# Side-chain requirements of a nanobody directed at VirB7

The site examined on VirB7, a putative lipoprotein of a type IV secretion system, posed a mixed chemical problem. It combined a strand with exposed backbone hydrogen-bonding groups, a nonpolar patch extending onto a neighbouring loop, and a border of acidic and basic residues. A binder had to pair with the strand and cover the patch while accommodating the surrounding charges. All structures and binding outcomes described here were predicted by computation, and none came from an assay.

Target sequence: MRRSFFGLVLAAGLAACAHAPGELVRTEGMPGQLEPIHAAAFTRDLAVFRVSSNGCTDKGDVKPFITRLKDSAVITLRRLDEDRCTRPVKDGVQLQWTFEELGLPPGANVVVNNPYLLNGDAGVAQ

Starting nanobody: QVQLVESGGGLVQPGGSLRLSCAASGFTISDYIMTWVRQAPGKGPEWIADITPDGKTYRDDSTKGRFTISRDNAKNTLYLQMTSLKPEDTALYYCTAYPYVAKVVLVDQYYRGPGTQVTVSS

Predicted complex (target, then binder):
Amino acid sequence: MRRSFFGLVLAAGLAACAHAPGELVRTEGMPGQLEPIHAAAFTRDLAVFRVSSNGCTDKGDVKPFITRLKDSAVITLRRLDEDRCTRPVKDGVQLQWTFEELGLPPGANVVVNNPYLLNGDAGVAQ
Amino acid sequence: QVQLVESGGGLVQPGGSLRLSCAASGFTISDYIMTWVRQAPGKGPEWIADITPDGKTYRDDSTKGRFTISRDNAKNTLYLQMTSLKPEDTALYYCTAYPYVAKVVLVDQYYRGPGTQVTVSS
């Protein structure tokens, strides 16, 4: 007769469904809000992101925070101003920065610190 | 030489008010993202509010309506007006300055003051 020992492990594992893997860099106490992003893509000299918008999000509202590690640069996007518009953009809006704007050389090894938006989320800007 | 010095903390009864100041020298605060952060014993740092160079403010929901960030650029001083204080607001309060002159923020290039203690207790 099996006792319920194996159920405790499953409950803990299932609670992590929201993907709270540790950030590569902890950002507690930094300005603004860390929010999930829709997508990120990189070329040799360009970083492209899709972020949530209520219709009025632009680069004045969302800023990249750069943490230099030994072999890479970690990019964390933080929202610094609320989007008070009332027309959420279903797939978010595209924001992009050149590596020059980020203070990075072309071909720099980059990693995104933000969590990605989960399935079923509306992608509403905070 | 860069310096941030917080003041205005102290012991206050629940429901009371305090105004914290963060005097900056060696740099111009209107070129920086200026923030208030608090840290209670045994807890990690907690962001409260920031003000960007263009004067826009953003604040955490947990203190929304009770805490207001502001600055006086002529005095090179940042403020936090706190009202309706609760025992849970007991913490070390400090300001930080992150460079904002470029379009990005370099996380390892910021200034922080030593903080001022706020204790809310009867």

Residues were numbered sequentially along each chain, not by an antibody scheme. In the starting model, nanobody CDR3 residues V104 to V107 ran along target strand residues P64 to I66. Nanobody I33, W47, D50 and Y98 gathered around target loop residue P31, and CDR2 reached the target loop containing L80 and D81. Each design was made from, and compared with, the best sequence available at that point, called the template.

## 1. V104L

The CDR3 mutation V104L was predicted to destabilize the complex and was not retained. In the template, valine lay against a nonpolar cluster formed by target P64, I66 and L102. The leucine design could not be placed reliably on the target, so its contacts were unknown. Since leucine is also hydrophobic, the loss probably reflected its greater length or different branching.

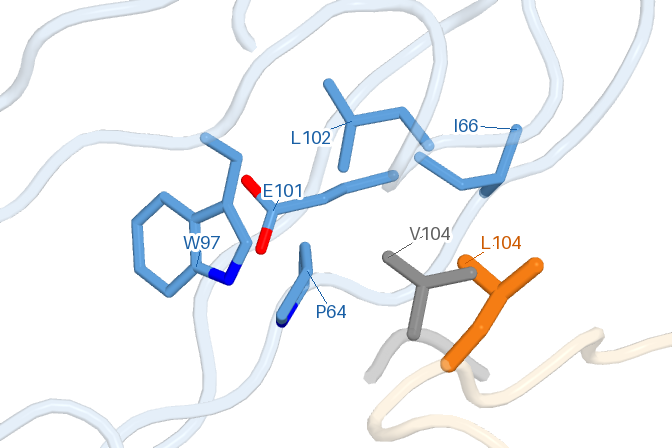
V104L is shown with the old side chain in gray, the new one in orange, and target P64, I66, W97, E101 and L102 in blue. Here and below, any dashes link polar atoms that lie close in one sampled model; the text follows the consensus of the predictions, so the two can differ.

## 2. V105F

Computed binding went down with V105F, and the template was kept. Nanobody V105 formed backbone hydrogen bonds with target P64 and I66 while resting against target F65. No dependable binding geometry emerged for phenylalanine. The larger ring may have been hard to fit beside F65 at the close spacing that strand pairing requires.

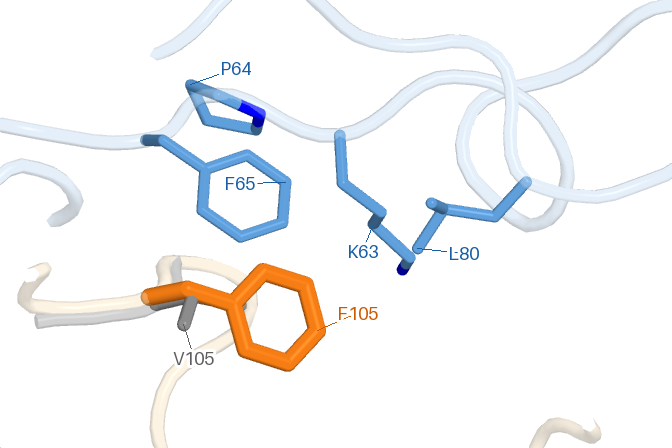
V105F is shown beside target K63, P64, F65 and L80.

## 3. Q109G

Q109G was predicted to be tolerated, with essentially no change in binding, and was not carried forward. Neither glutamine nor glycine at this CDR3 position made a persistent contact with the target. A salt bridge appeared elsewhere, between nanobody K64 and target E82, without a net benefit. The glutamine side chain therefore seemed to contribute little.

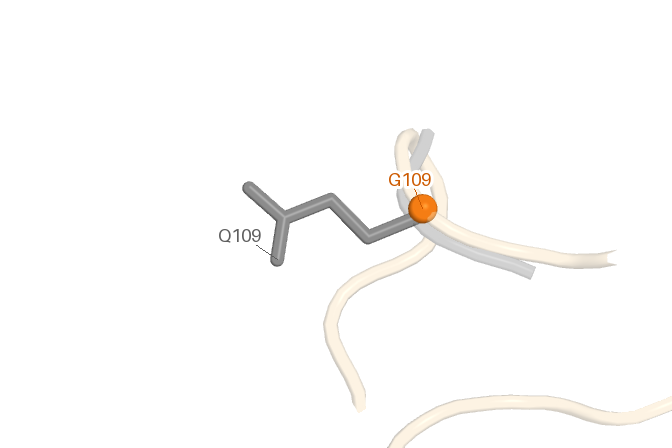
Q109G is shown with no target residue near enough to be drawn.

## 4. V107W

V107W was predicted to be severely damaging, so valine stayed. This CDR3 residue linked the two main parts of the site, touching target M30 in the loop and F65 in the strand while pairing with the backbone of target I66. The tryptophan design had no well-defined placement. A rigid indole was plausibly too bulky for the junction between loop and strand.

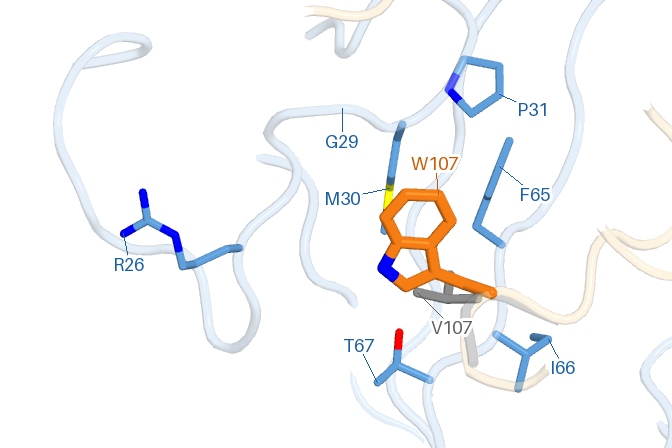
V107W is shown among target residues including M30, P31, F65, I66 and T67.

## 5. K103G

Computed binding went up sharply with K103G, and this design became the template. The CDR3 lysine had packed against target E101 and formed a salt bridge with it, but had also lain near the like charge of target K59. Glycine only grazed target K63 and P64. Elsewhere, nanobody D60 gained a hydrogen bond to target Q33, and nanobody K56 stopped packing against target D81.

The lysine apparently cost more than its salt bridge returned. Glycine may have relieved crowding and repulsion, or allowed a backbone conformation that led CDR3 more easily onto the target strand.

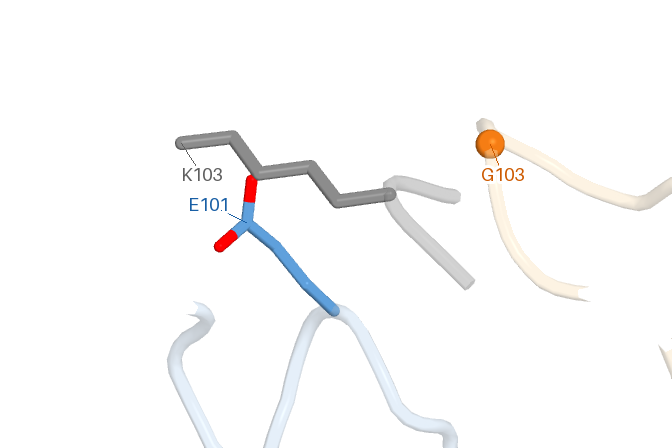
K103G is shown next to target E101.

## 6. D108N

On the K103G template, D108N was predicted to destabilize the complex greatly and was dropped. The CDR3 aspartate made only marginal contact with target I66 and R68, and the asparagine design gave no trustworthy arrangement of the two chains. Asparagine preserves the approximate shape of aspartate but removes its charge. Attraction to R68 may thus have mattered more than the light contact suggested.

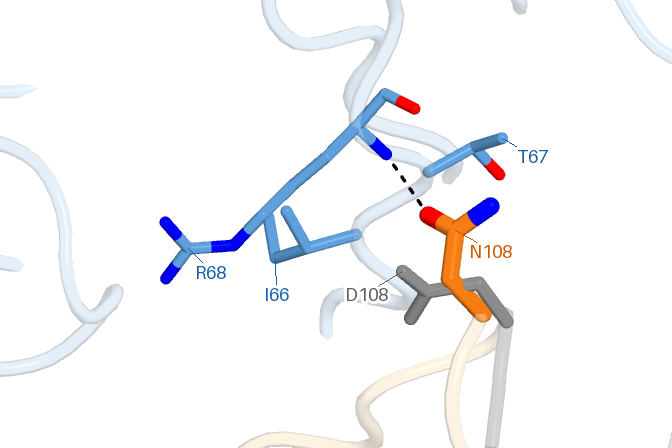
D108N is shown with target I66, T67 and R68.

## 7. G103I

With G103I, computed binding went down steeply, and glycine was retained. Isoleucine added packing against target W97 and E101, while nanobody W47 lost its contact with target M30. The added local contact did not make a better complex. Because an uncharged side chain also fared far worse than glycine, small size or backbone freedom seemed a better explanation for this position than charge removal alone.

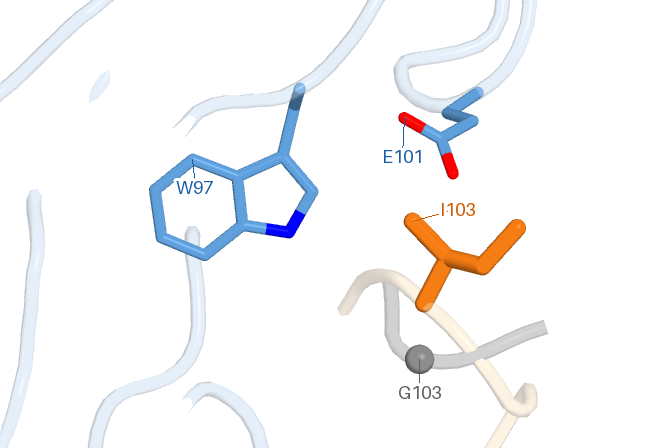
G103I is shown beside target W97 and E101.

## 8. D108Q

D108Q was predicted to be highly damaging and was not adopted. Where aspartate had only brushed the strand, glutamine lay against target R68 and hydrogen-bonded to its backbone, and the nanobody shifted on the target. These contacts evidently did not compensate for the change. As with asparagine, the missing negative charge was a likely cause.

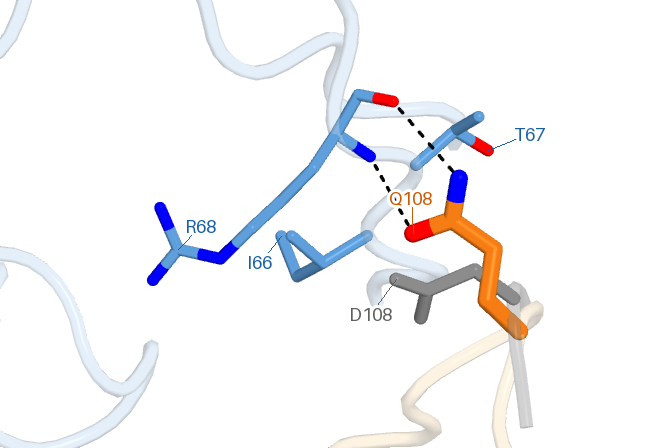
D108Q is shown alongside target I66, T67 and R68.

## 9. Y98I

The mutation Y98I was predicted to destabilize the complex severely, leaving the template unchanged. This CDR3 tyrosine covered target M30 and P31, whereas the isoleucine design could not be positioned with confidence. Aromatic rings pack well against proline and methionine, and a shorter, branched side chain probably could not supply the same reach or flat surface.

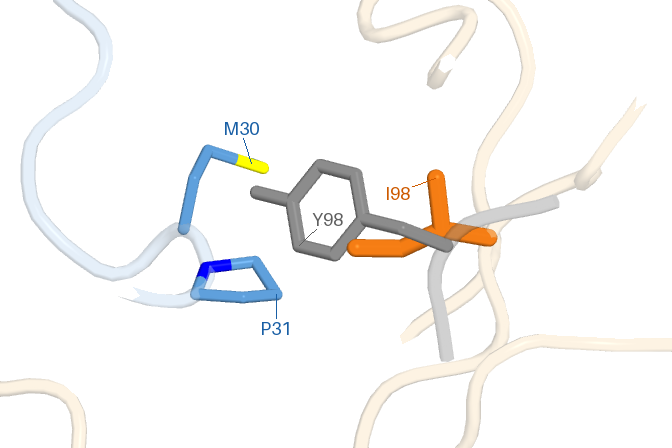
Y98I is shown with target M30 and P31.

## 10. V107E

Computed binding was about the same with V107E, and the template kept its valine. Glutamate preserved the packing against target M30 and F65 and the backbone pairing with I66. It gave up packing against I66 but hydrogen-bonded to target T67. Nanobody D108 also gained contact with T67 and a hydrogen bond to the backbone of target R68. The methylene groups of glutamate may have partly replaced valine, with the new polar contacts offsetting the cost of a charge near nonpolar surface.

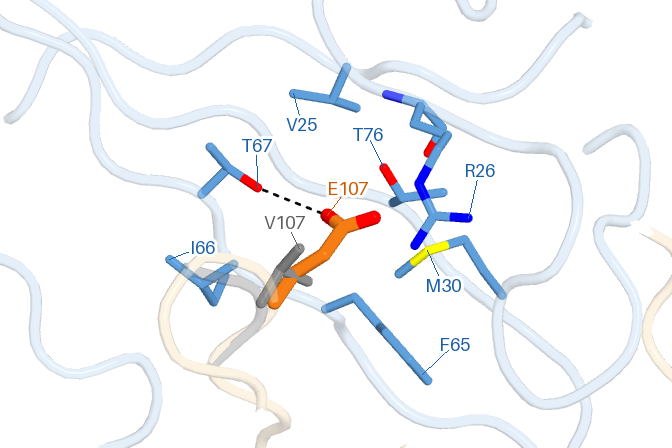
V107E is shown among target residues including R26, M30, F65, I66 and T67.

## 11. Y110S

Y110S was predicted to be advantageous, making K103G+Y110S the template. Neither residue at this CDR3 position touched the target consistently, so direct contacts did not explain the gain. Nearby, nanobody V107 and D108 gained packing against target T67, and D108 hydrogen-bonded to the backbone of target R68. Nanobody W47 lost contact with target G32, and nanobody D60 lost its bond to target Q33. Removing the ring may have let CDR3 settle more closely along the strand.

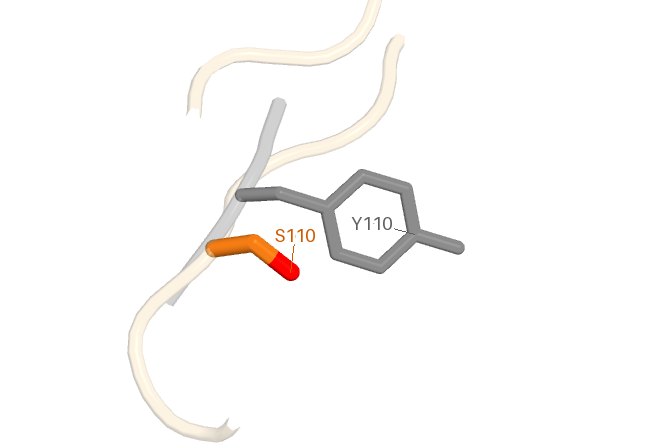
Y110S is shown without target residues, as none lay close enough to draw.

## 12. V104H

Computed binding went down markedly when V104H was introduced, and the mutation was discarded. Valine still occupied the cluster of target P64, I66 and L102, while the histidine design yielded no reliable model of the complex. Histidine is both larger and more polar. Together with the leucine result, this suggested a preference for a compact nonpolar side chain.

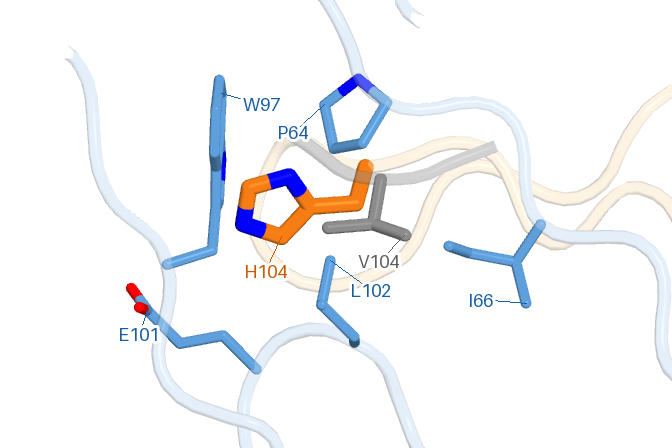
V104H, laid onto the pose of the template, is shown with target P64, I66, W97, E101 and L102.

## 13. V107L

V107L was predicted to be strongly damaging and was not kept. Leucine maintained contact with target M30 and F65 and the backbone pairing with I66, but no longer packed against I66 or T67. Nanobody D108 lost its hydrogen bond to the backbone of target R68, although nanobody Y98 gained contact with target M30.

Since glutamate had been tolerated here on an earlier template, hydrophobicity alone did not account for the preference. Valine and glutamate could both engage T67 with the neighbouring D108 bond in place, which may have been the important difference.

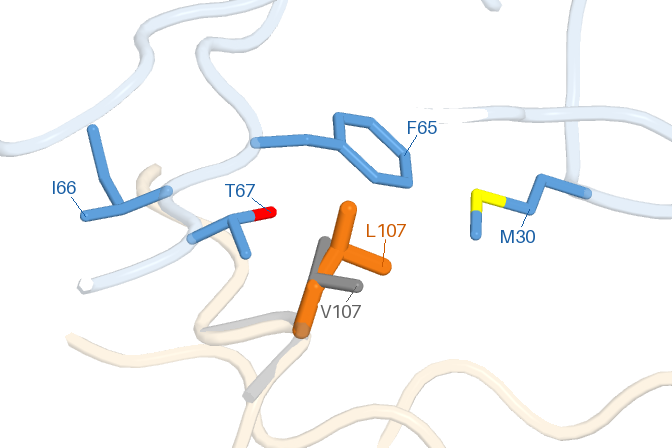
V107L is shown beside target M30, F65, I66 and T67.

## 14. V104F

V104F was predicted to destabilize the complex by a large margin, so the template stood. Phenylalanine kept the contacts with target P64, I66 and L102 and extended to E101 and G103 of the target. Nanobody W47 regained target G32, but nanobody D108 lost its packing against target T67. The ring may have disturbed the alignment of CDR3 along the strand, consistent with the poor results for the other larger residues at this position.

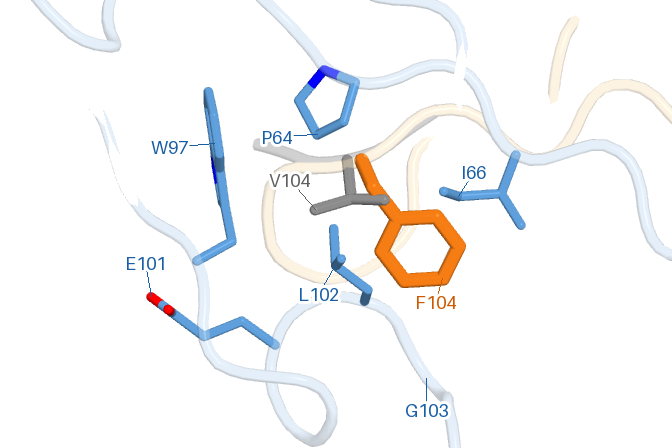
V104F is shown with target P64, I66, W97, E101, L102 and G103.

## 15. I33L

The CDR1 mutation I33L was predicted to stabilize the complex and was added to the template. Isoleucine had packed against target P31, which leucine scarcely reached. Nanobody W47 gained contact with target G32, and nanobody Y58 formed a hydrogen bond to the backbone of target G60. Against this, nanobody T35, V37 and V107 lost packing with target P31, G29 and T67, respectively, and nanobody D61 approached the like charge of target E82. These mixed changes gave no clear explanation, although a modest reseating of the nanobody was possible.

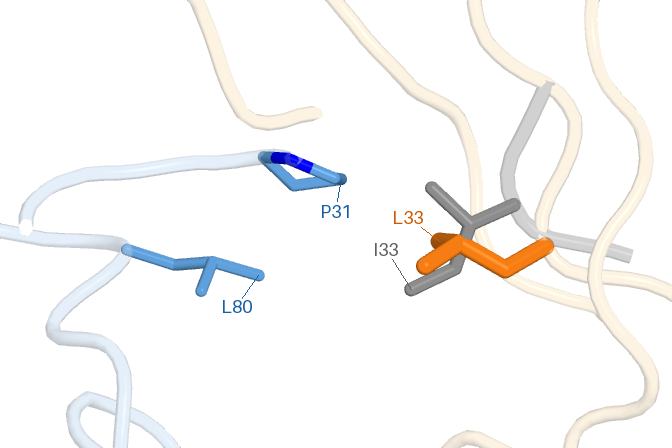
I33L is shown near target P31 and L80.

## 16. A102S

A102S left computed binding essentially unchanged and was not carried forward. Neither alanine nor serine at this CDR3 position held a steady contact with the target, although nanobody V37 recovered its packing against target G29. The neutral result was consistent with an exchange of small residues outside the contact surface.

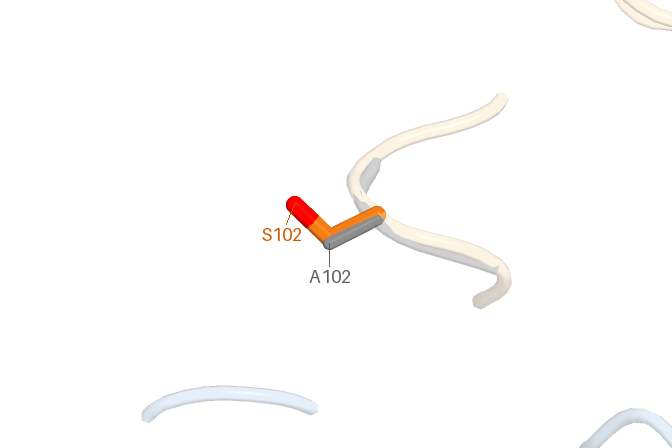
A102S is shown with no target residue within drawing range.

## 17. D108Q

When D108Q was repeated on the I33L+K103G+Y110S template, computed binding again went down sharply, and aspartate was retained. By this stage, aspartate packed against target T67 and R68, hydrogen-bonded to the R68 backbone and formed a salt bridge with its side chain. Glutamine preserved all of these except the salt bridge, and nanobody Y100 also lost packing against target K63. This comparison strengthened the inference that the negative charge mattered.

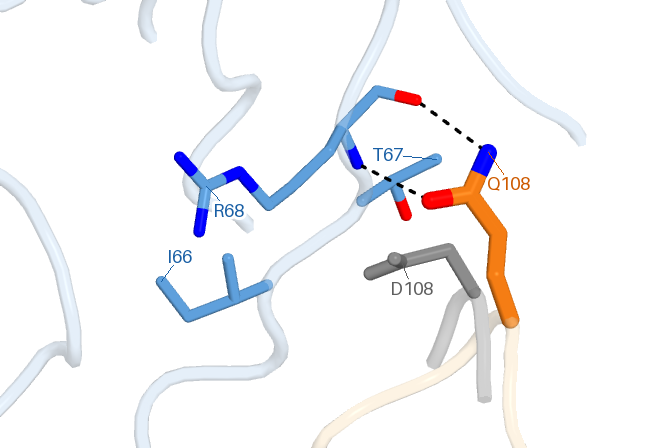
D108Q is shown on this template with target I66, T67 and R68.

## Final design and requirements of the site

The best design was I33L+K103G+Y110S, which was predicted to bind far better than the starting nanobody and had a confidently modelled interface.

Final sequence: QVQLVESGGGLVQPGGSLRLSCAASGFTISDYLMTWVRQAPGKGPEWIADITPDGKTYRDDSTKGRFTISRDNAKNTLYLQMTSLKPEDTALYYCTAYPYVAGVVLVDQSYRGPGTQVTVSS

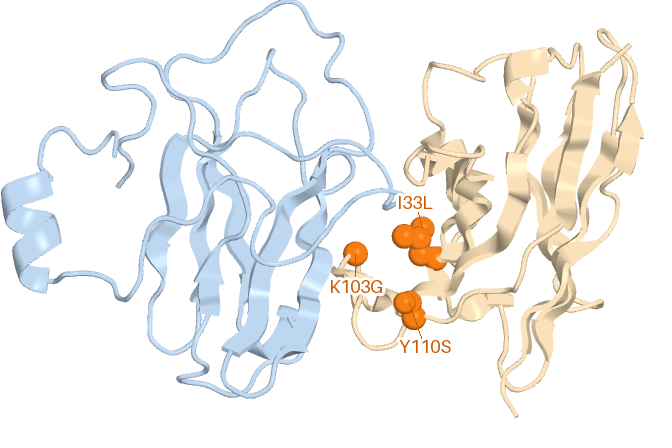
The whole final complex is shown with the target in pale blue, the nanobody in pale orange and the side chains changed by I33L+K103G+Y110S as orange spheres.

The predictions favored a binder whose CDR3 paired with the target strand through the backbones of V105 and V107, with L106 resting on target I66. Compact, β-branched valine was preferred at binder position 104, against target P64 and L102, and at 105, against target F65. Binder position 107, between target M30 and F65, accepted valine or glutamate. At binder position 108, aspartate was favored opposite target R68.

Around target P31, the models favored the aromatic binder residue Y98, accompanied by W47 and D50, while binder Y58 and Y100 engaged target K63. Of these, only Y98 was varied. Glycine at binder position 103, serine at 110 and leucine at 33 were preferred despite making little or no direct contact.

The predictions argued against larger side chains at binder positions 104 and 105, leucine or tryptophan at 107, neutral amides at 108, isoleucine at 98, and lysine or isoleucine at 103. Overall, they appeared to favor a close fit of CDR3 along the strand over additional side-chain contact.